A seminar walk through a two-helix binder for the flagellar protein FliT

Our target was FliT, a flagellar protein from Pseudomonadaceae, best known in other bacteria as an export chaperone. The sequence used may be one domain of it.

Target sequence: MSQTMLKQIEETREALVSAFESQDWEAVGRLDLQCREQVNVAMLDCGDIEEGLRAQLEALIEVYRQLTESCARQRDEVAAELSQIVRASQGAKVYQLFG

The binder was a minibinder of 93 residues, and this was the working design at the outset.

Starting binder sequence: EKKKENDLKTKLIILEKILFGFLLFLFDIAAYLINNGDDDAAEKLIEYAIYEAARALEDVEDEEDEEEEEKSSAKAIVLLFAPIFKEFFEPLR

Structure prediction before any mutation:
């Protein structure tokens, strides 16, 4: 029984929420990898009922839904900005050819 | 200008890797739920993850309208993502 594992998962989830609120995607990425590692260890160590693990997984699903939606929005914004820059660059090349 | 374009391409790649990492983790959680007999929760989680993955692939294709170079980048992302769909989608059903 590893209450330390469950506590570590809980602390990592809380840190993920904080990094998400700060829009610190590098921290979110690192904490995501840490969280996945901690959960994988807990899943391998658990042979029977782990109500504490199940509760942590349910909380993580909710956090990760928010992370996924926010990350997708940020990606969409970056893609739109990139598209605008590419189109502006193509227009400038045309002017250079005529000027 | 090309420096800003390259910086944005790098940021986009990072965000997409993070996004797909999130989806992979949700699939891992769904597999655990199935193994523990919580099929209803697993099915809902799988449906959500598949829906978001499909949206992510379509958004990349929409941005390909301008050039074949962008089309090649989207193709690379689809190729990375497709085995994950096949591996998780079929056996977790």

Every structure and every effect on binding described here was calculated; nothing was measured at the bench.

In the model, the binder laid a long first helix along the target. Leu8, Leu12 and Leu15 sat near the target's Val78, and Ile18, Leu19 and Phe22 met its Cys71. Phe25 lay against Arg36, Val39 and Tyr64, and Ile29 and Tyr32 shared Leu57. Past the turn, where Asp38 formed a salt bridge with the target's Arg54, a second helix added Leu45, Tyr48, Glu52 and Asp59. Each candidate below carried several substitutions at once, so credit is hard to divide.

The first candidate combined Leu8Arg, Phe22Leu and Glu67Lys. Leu8 had packed on the target's Val78, Glu81 and Leu82; Phe22 on Val28, Asp32, Tyr64, Leu67, Thr68 and Cys71; loop residue Glu67 on nothing. Predicted affinity after these substitutions stood roughly level with that of the working design, which stayed in place. Arg8 kept its neighbours and added a salt bridge with Glu81, while Leu22 let go of Val28 and Cys71. The smaller side chain probably reached less far, and the new charge pair may have compensated.

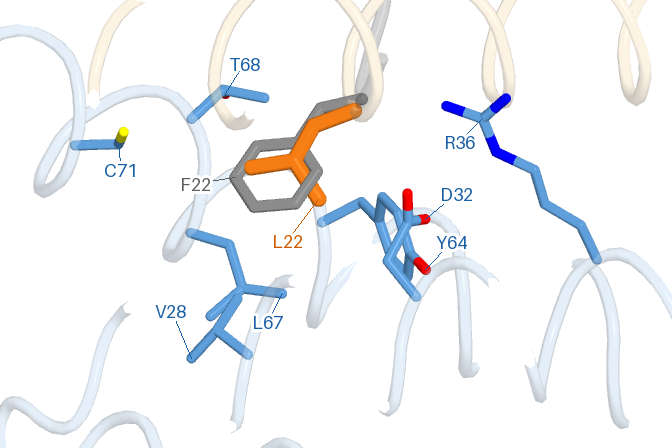
Close-up of Phe22Leu, old side chain gray, new one orange and target residues blue, including Asp32, Tyr64, Leu67 and Thr68. These views use one predicted model apiece and draw its polar contacts as dashes; the description keeps to bonds found in a majority of the models.

Next came Glu1Thr, Glu5Met and Phe22Tyr. Glu1 and Glu5 had only grazed the target near Ile85; Phe22 had the broad contacts just described. What this trio did, basically, was reduce predicted binding, and the working design stood. Met5 packed on Leu82 and Ile85, but Tyr22 kept only Tyr64 and Thr68. A likely reason is that tyrosine's added hydroxyl suited this largely nonpolar patch poorly.

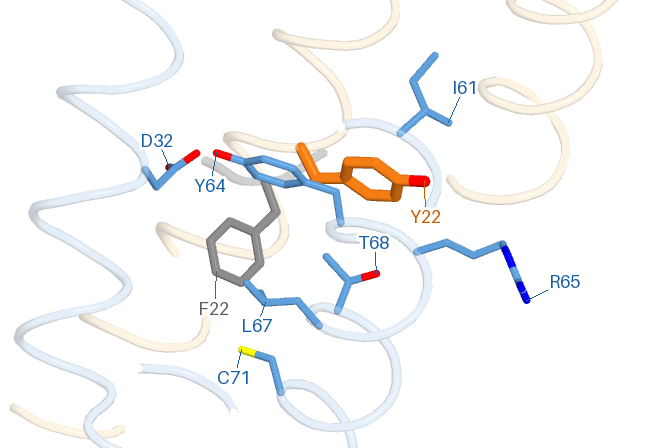
Close-up of Phe22Tyr, with target residues including Asp32, Tyr64, Leu67 and Thr68.

The next candidate held Phe22Leu, Phe25Leu and Tyr32Phe. Phe25 had packed on the target's Cys35, Arg36, Val39 and Tyr64, and Tyr32 on Met43, Leu53 and Leu57. The binder bearing all three was predicted to engage the target about as tightly as the working design, which was retained. Leu25 lost only Cys35, and Phe32 kept its neighbours and gained Ile49. Presumably the nonpolar character of these positions mattered more than the exact side chain.

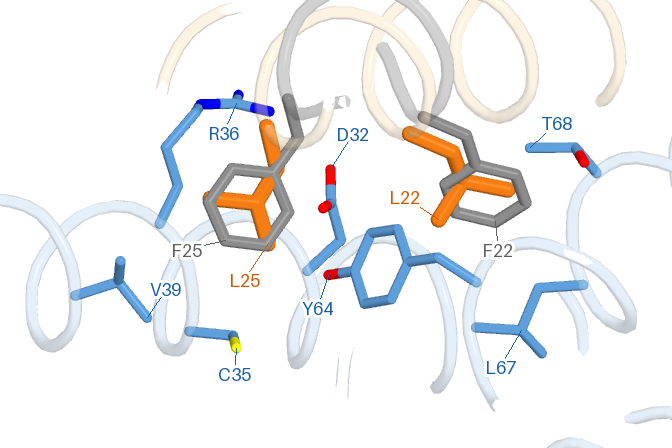
Close-up of Phe22Leu and Phe25Leu, with target residues including Arg36, Val39, Tyr64 and Leu67.

Then we had Leu8Lys, Phe22Leu and Glu66Ala. Leu8 and Phe22 started from the contacts already given, and Glu66, on the second helix, had no steady one. Together they left the modelled hold on the target, versus the working design, about as it was, so nothing was carried forward. Lys8 still packed on Val78, Glu81 and Leu82 and paired with Glu81. Its long carbon chain could plausibly serve the nonpolar neighbours while its charge met the acid.

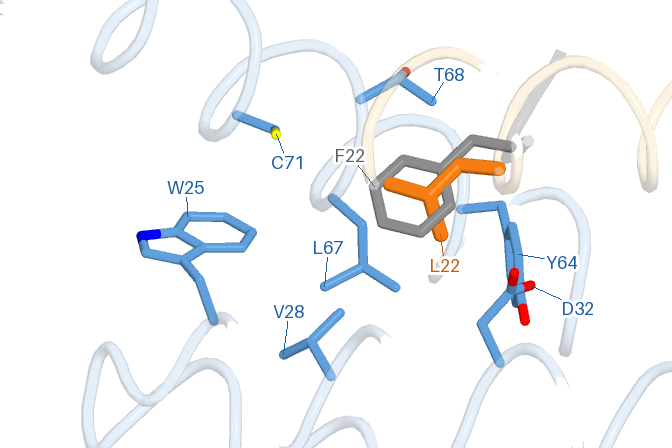
Close-up of Phe22Leu, with target residues including Trp25, Asp32, Tyr64 and Leu67.

The following candidate brought Phe22Pro, Leu24Val and Glu52Asp. Leu24 had merely brushed the target's Arg36, and Glu52 had packed on Thr68. Entry for this set: relative to the working design, predicted binding deteriorated by a wide margin, and the substitutions were dropped. Pro22 kept only Tyr64, Val24 touched nothing steadily, and Asp52 stayed on Thr68. Proline disrupts helices, so its place within the first helix is the likeliest culprit, though the trio was never separated.

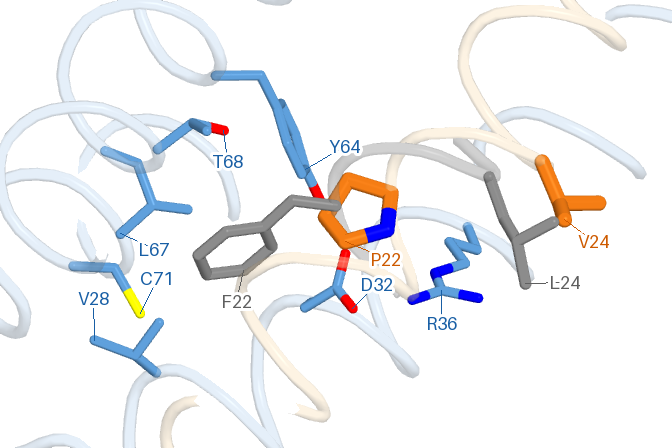
Close-up of Phe22Pro and Leu24Val, with target residues including Arg36, Tyr64, Leu67 and Thr68.

Lys11Phe, Leu15Ile and Glu67Asn followed. Lys11 had packed on the target's Val78; Leu15 on Trp25, Cys71, Gln74, Arg75 and Val78; Glu67 on nothing. As long as these were included, the binder was expected to track the working design closely, and the working design was unchanged. Phe11 reached Trp25 and Gln74 as well as Val78, whereas Ile15 gave up Val78. The added aromatic surface may have offset that loss.

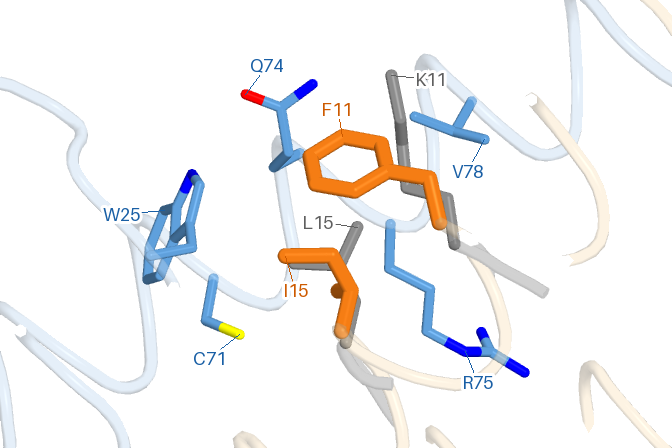
Close-up of Leu15Ile and Lys11Phe, with target residues Trp25, Cys71, Gln74, Arg75 and Val78.

Another candidate combined Phe22Trp, Ile29Asn and Ala56Gln. Ile29 had packed on the target's Leu57 and Ile61, and Ala56 had made a backbone hydrogen bond to Arg75. Predicted affinity after these substitutions stood below that of the working design, which remained. Trp22 touched Ile61, Tyr64 and Thr68, Asn29 moved to Met43, and Gln56 kept the backbone bond. The whole pose shifted too. Tryptophan's bulk and asparagine's polarity are both plausible causes, and this trial can't choose between them.

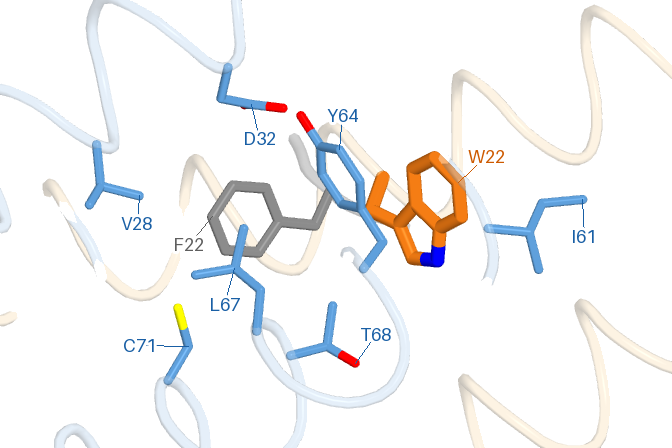
Close-up of Phe22Trp, with target residues including Asp32, Ile61, Tyr64 and Thr68.

We then looked at Leu12Gln, Ile29Leu and Leu33Phe. Leu12 had packed on the target's Val78, Ile29 on Leu57 and Ile61, and Leu33 on Arg54. What the combination did, basically, was reduce predicted binding, and the working design was kept. Gln12 only skimmed Val78, Ala79 and Leu82, and Leu29 held Ile61 alone. Phe33 gained Ile49, Leu57 and Ile61. Polar glutamine facing nonpolar neighbours is one probable cost.

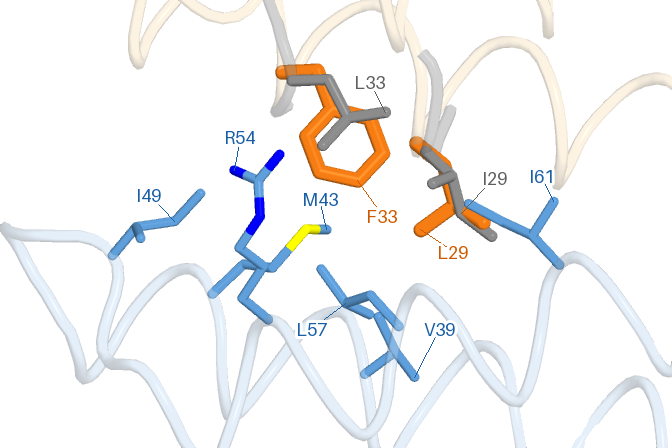
Close-up of Ile29Leu and Leu33Phe, with target residues including Ile49, Arg54, Leu57 and Ile61.

The next set was Leu15Tyr, Leu19Phe and Tyr48Asp. Leu19 had packed on the target's Thr68, Cys71 and Ala72; Tyr48 had packed on Arg65 and hydrogen-bonded to its backbone. The binder bearing these was predicted to engage the target less tightly than the working design, so it went no further. Tyr15 kept all its neighbours, Phe19 lost Cys71, and Asp48 gained a salt bridge with Arg65. Elsewhere, the salt bridge between the binder's Asp59 and the target's Arg75 disappeared, which may have cancelled the gain.

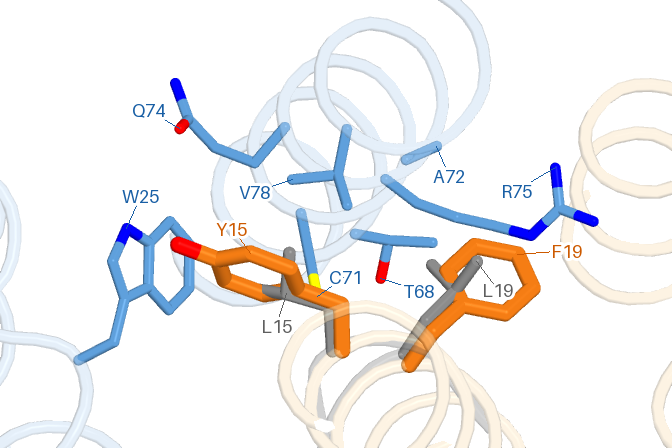
Close-up of Leu15Tyr and Leu19Phe, with target residues including Trp25, Thr68, Ala72 and Val78.

Leu8Pro, Tyr48Leu and Glu66Ala came next, replacing a nonpolar anchor, the Arg65-binding tyrosine and an acid without steady contacts. Together they left the predicted hold on the target looser than in the working design, which stayed put. Pro8 only grazed Val78, Leu82 and Ile85, and Leu48 packed on Arg65 without the hydrogen bond. Proline's poor fit within a helix probably contributed, as may the lost polar contact.

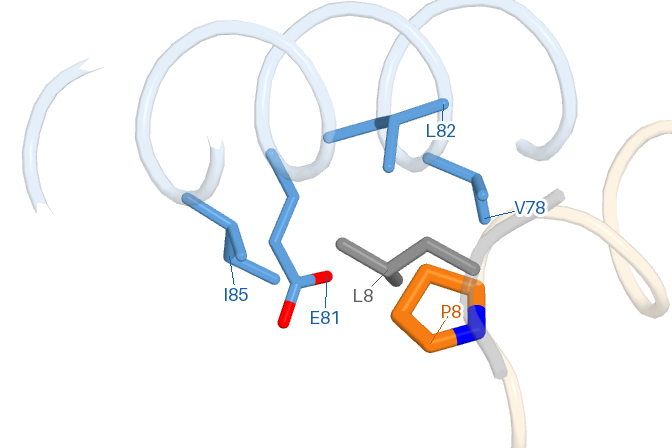
Close-up of Leu8Pro, with target residues Val78, Glu81, Leu82 and Ile85.

Then came Lys4Glu, Leu19Arg and Tyr48Phe. Lys4 had touched nothing steadily, while Leu19 and Tyr48 had the contacts already described. Entry for this set; relative to the working design, predicted binding improved, and all three substitutions were carried forward. Phe48 packed on the target's Arg65, Thr68 and Glu69. Glu4 packed on Ile85 but sat near Glu81, and Arg19 packed on Ala72 but sat near Arg75, both like charges. Wider packing by Phe48 may have helped; the contacts don't show why the other two were tolerated.

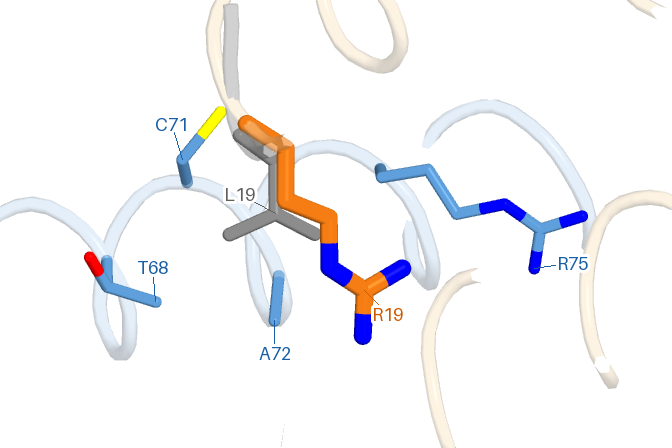
Close-up of Leu19Arg, with target residues Thr68, Cys71, Ala72 and Arg75.

On this new working design, a candidate took Arg19Leu, Phe25Leu and Tyr32Glu. Phe25 now also touched the target's Leu60, and Tyr32 packed on Met43, Ile49, Leu53 and Leu57. As long as these were included, the binder was expected to underperform the working design, which held its place. Leu19 packed on Thr68, Leu25 lost Cys35 and Leu60, and Glu32 kept only Met43 and Ile49. A charged acid in place of an aromatic ring among nonpolar residues is a likely part of the loss.

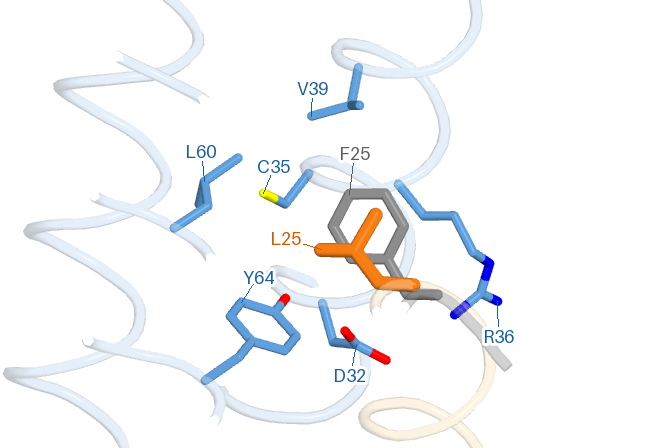
Close-up of Phe25Leu, with target residues including Arg36, Val39, Leu60 and Tyr64.

Phe22Leu, Phe25Leu and Ala31Lys were up next. Phe22 now packed on the target's Phe20, Val28, Asp32, Tyr64 and Leu67; Ala31 touched nothing. Predicted affinity after these substitutions stood about level with that of the working design, and none was kept. Leu22 held Asp32, Tyr64 and Leu67. The binder's Asp28 gained a hydrogen bond to Asn40, and Tyr32 one to the backbone of Cys46, which perhaps balanced the smaller nonpolar contacts.

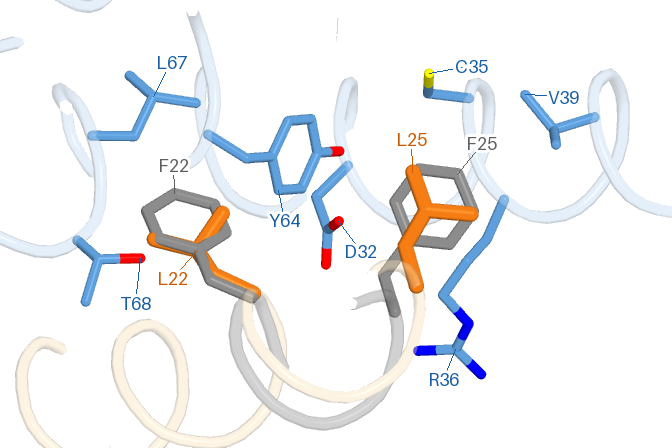
Close-up of Phe22Leu and Phe25Leu, with target residues including Asp32, Arg36, Val39 and Tyr64.

The next candidate had Phe22Leu, Glu52Leu and Arg55Asp. Glu52 had packed on the target's Thr68 with Glu69, a like charge, nearby, and Arg55 had only skirted Ala72. What the trio did, basically, was reduce predicted binding severely, and the working design stayed. Yet Leu22 held four residues, Leu52 still packed on Thr68, and Asp55 stayed near Ala72. Some packing by Leu12, Ile18 and Leu23 was lost, but the contacts don't account for so large a drop.

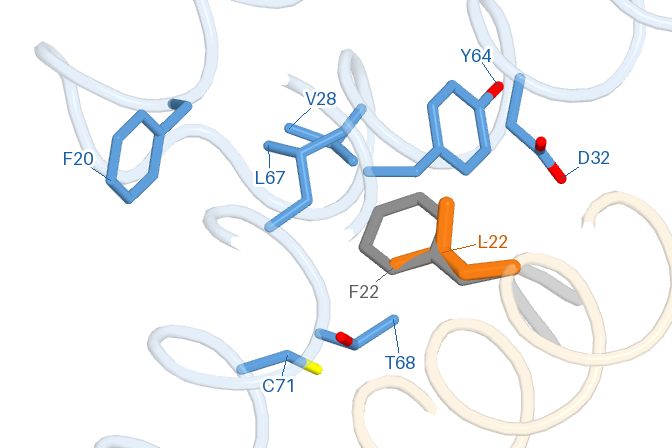
Close-up of Phe22Leu, with target residues including Phe20, Asp32, Tyr64 and Leu67.

Phe22Ile, Phe25Leu and Glu43Leu followed; Glu43, on the second helix, had no steady target contact. The binder bearing them was predicted to engage the target more tightly than the working design, so all three were carried forward. Ile22 packed on Asp32, Tyr64, Leu67 and Thr68, and Leu25 on Arg36, Val39 and Tyr64. The hydrogen bonds from Asp28 and Tyr32 appeared again, but they had also accompanied a level result, so they can't be the whole story. Leu43 still touched nothing, and the cause remains open.

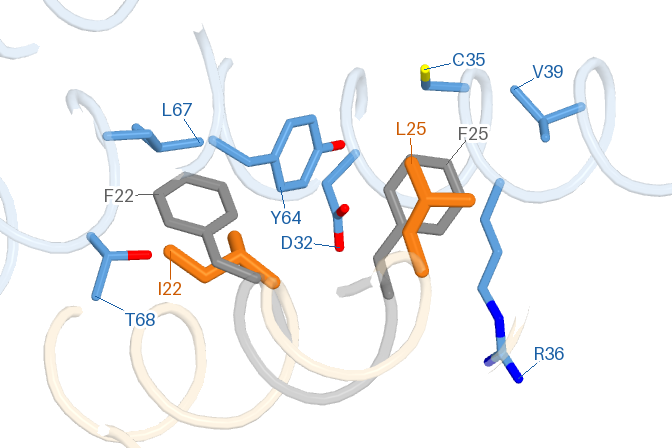
Close-up of Phe22Ile and Phe25Leu, with target residues including Arg36, Val39, Tyr64 and Leu67.

From there we had Ile22Leu, Leu45Val and Asp59Ser. Leu45 had packed on the target's Ile61, and Asp59 on Arg75, with Asp76 nearby. Together they left the modelled hold on the target looser than in the working design, which was retained. Leu22 lost Thr68, Val45 kept Ile61, and Ser59 barely reached Arg75. The salt bridge between the binder's Asp28 and Arg36 also went, a plausible contributor.

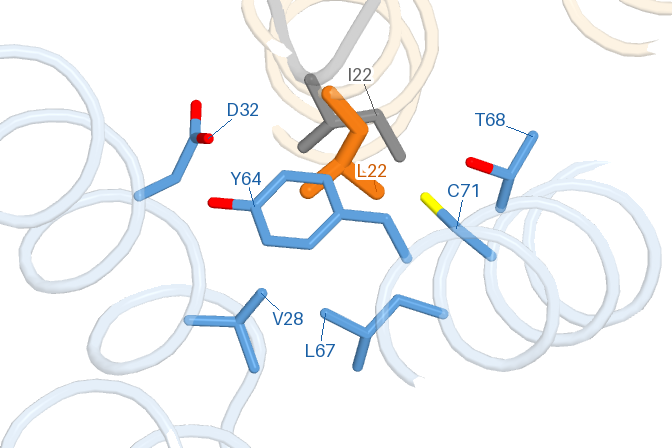
Close-up of Ile22Leu, with target residues including Asp32, Tyr64, Leu67 and Thr68.

Asp38Glu, Glu52His and Arg55Asp made up the next candidate. Asp38 had its salt bridge with Arg54, Glu52 its packing on Thr68, and Arg55 its faint approach to Ala72. Entry for this set: relative to the working design, predicted binding persisted about unchanged, and the working design was too. Glu38 kept the salt bridge and His52 the packing, while Asp55 touched nothing. Retaining the acid at position 38 probably preserved that end.

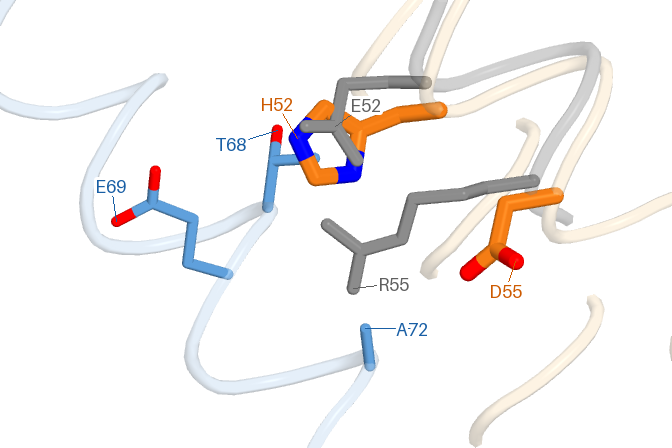
Close-up of Glu52His and Arg55Asp, with target residues Thr68, Glu69 and Ala72.

We turned to Leu8Lys, Ile14Pro and Arg19Leu. Leu8 now packed on the target's Glu81, Leu82 and Ile85, Ile14 on Glu26, and Arg19 on Ala72. As long as these were included, the binder was expected to underperform the working design by a wide margin, and it was set aside. Lys8 gained a salt bridge with Glu81 and Leu19 reached Thr68 and Cys71, but Pro14 touched nothing. A proline inside the long helix is the likeliest cause.

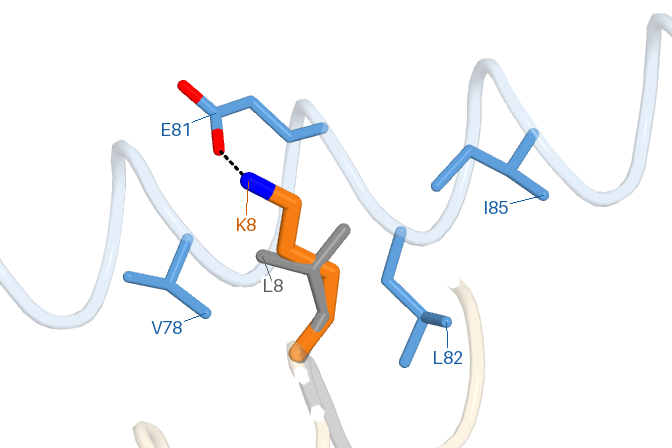
Close-up of Leu8Lys, with target residues Val78, Glu81, Leu82 and Ile85.

Then there were Lys11Glu, Glu47Asp and Glu52His. Lys11 had packed on the target's Val78, Glu52 on Thr68, and Glu47 on nothing. Predicted affinity after these substitutions stood about level with that of the working design, which was left as it was. Glu11 kept Val78 and added a hydrogen bond to Gln74, and His52 stayed on Thr68. Position 11 had also accepted phenylalanine, so it seems undemanding.

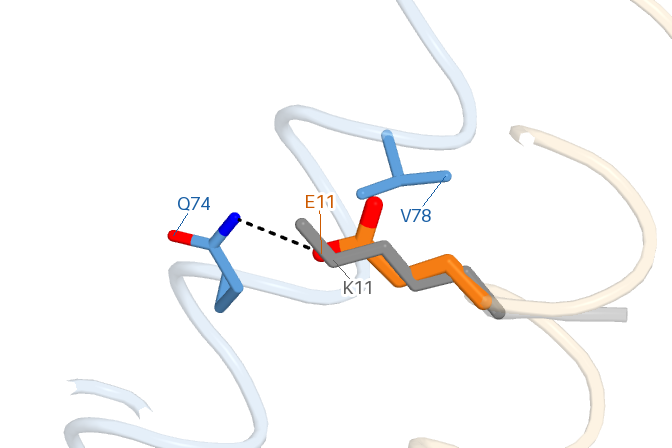
Close-up of Lys11Glu, with target residues Gln74 and Val78.

That left the candidate with Phe22Ile, Phe25Leu and Glu43Leu, built on Lys4Glu, Leu19Arg and Tyr48Phe, as the best overall, predicted to bind far more strongly than the starting design.

Best binder sequence: EKKEENDLKTKLIILEKIRFGILLLLFDIAAYLINNGDDDAALKLIEFAIYEAARALEDVEDEEDEEEEEKSSAKAIVLLFAPIFKEFFEPLR

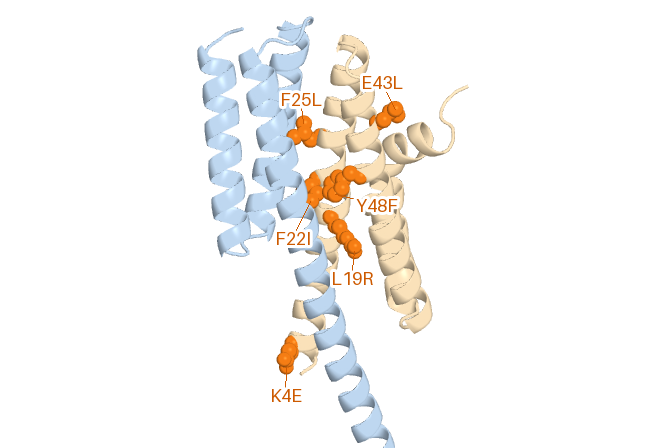
The whole final complex, target pale blue and binder pale orange, with side chains that differ from the start as orange spheres.

So what did this target want from a binder? The predictions favored a long, unbroken first helix with a nonpolar face. At position 22, a medium-sized aliphatic side chain looked best: isoleucine was in the best design and leucine often held level, while tyrosine, tryptophan and proline appeared only in weaker candidates. Leucine sufficed at 25. Position 32 accepted either aromatic ring, but glutamate there came with a loss. Isoleucine at 29 was worth keeping, since asparagine and leucine both accompanied losses.

Around the edges, the predictions allowed more polarity. Position 8 took leucine, or a basic residue that could pair with the target's Glu81, and position 38 favored an acid facing Arg54. Arginine at 19 and phenylalanine at 48 arrived together in an improvement, so their shares are unknown, though aspartate and leucine at 48 appeared only in weaker candidates. At 52, histidine held level, while leucine and aspartate sat in sharply weaker sets whose causes were not isolated.

The clearest thing to avoid was proline within the first helix: at 8, 14 and 22, every candidate carrying it was predicted to bind less well. The next was placing polar or charged groups against the nonpolar patches around Val78, Leu57 and Ile61.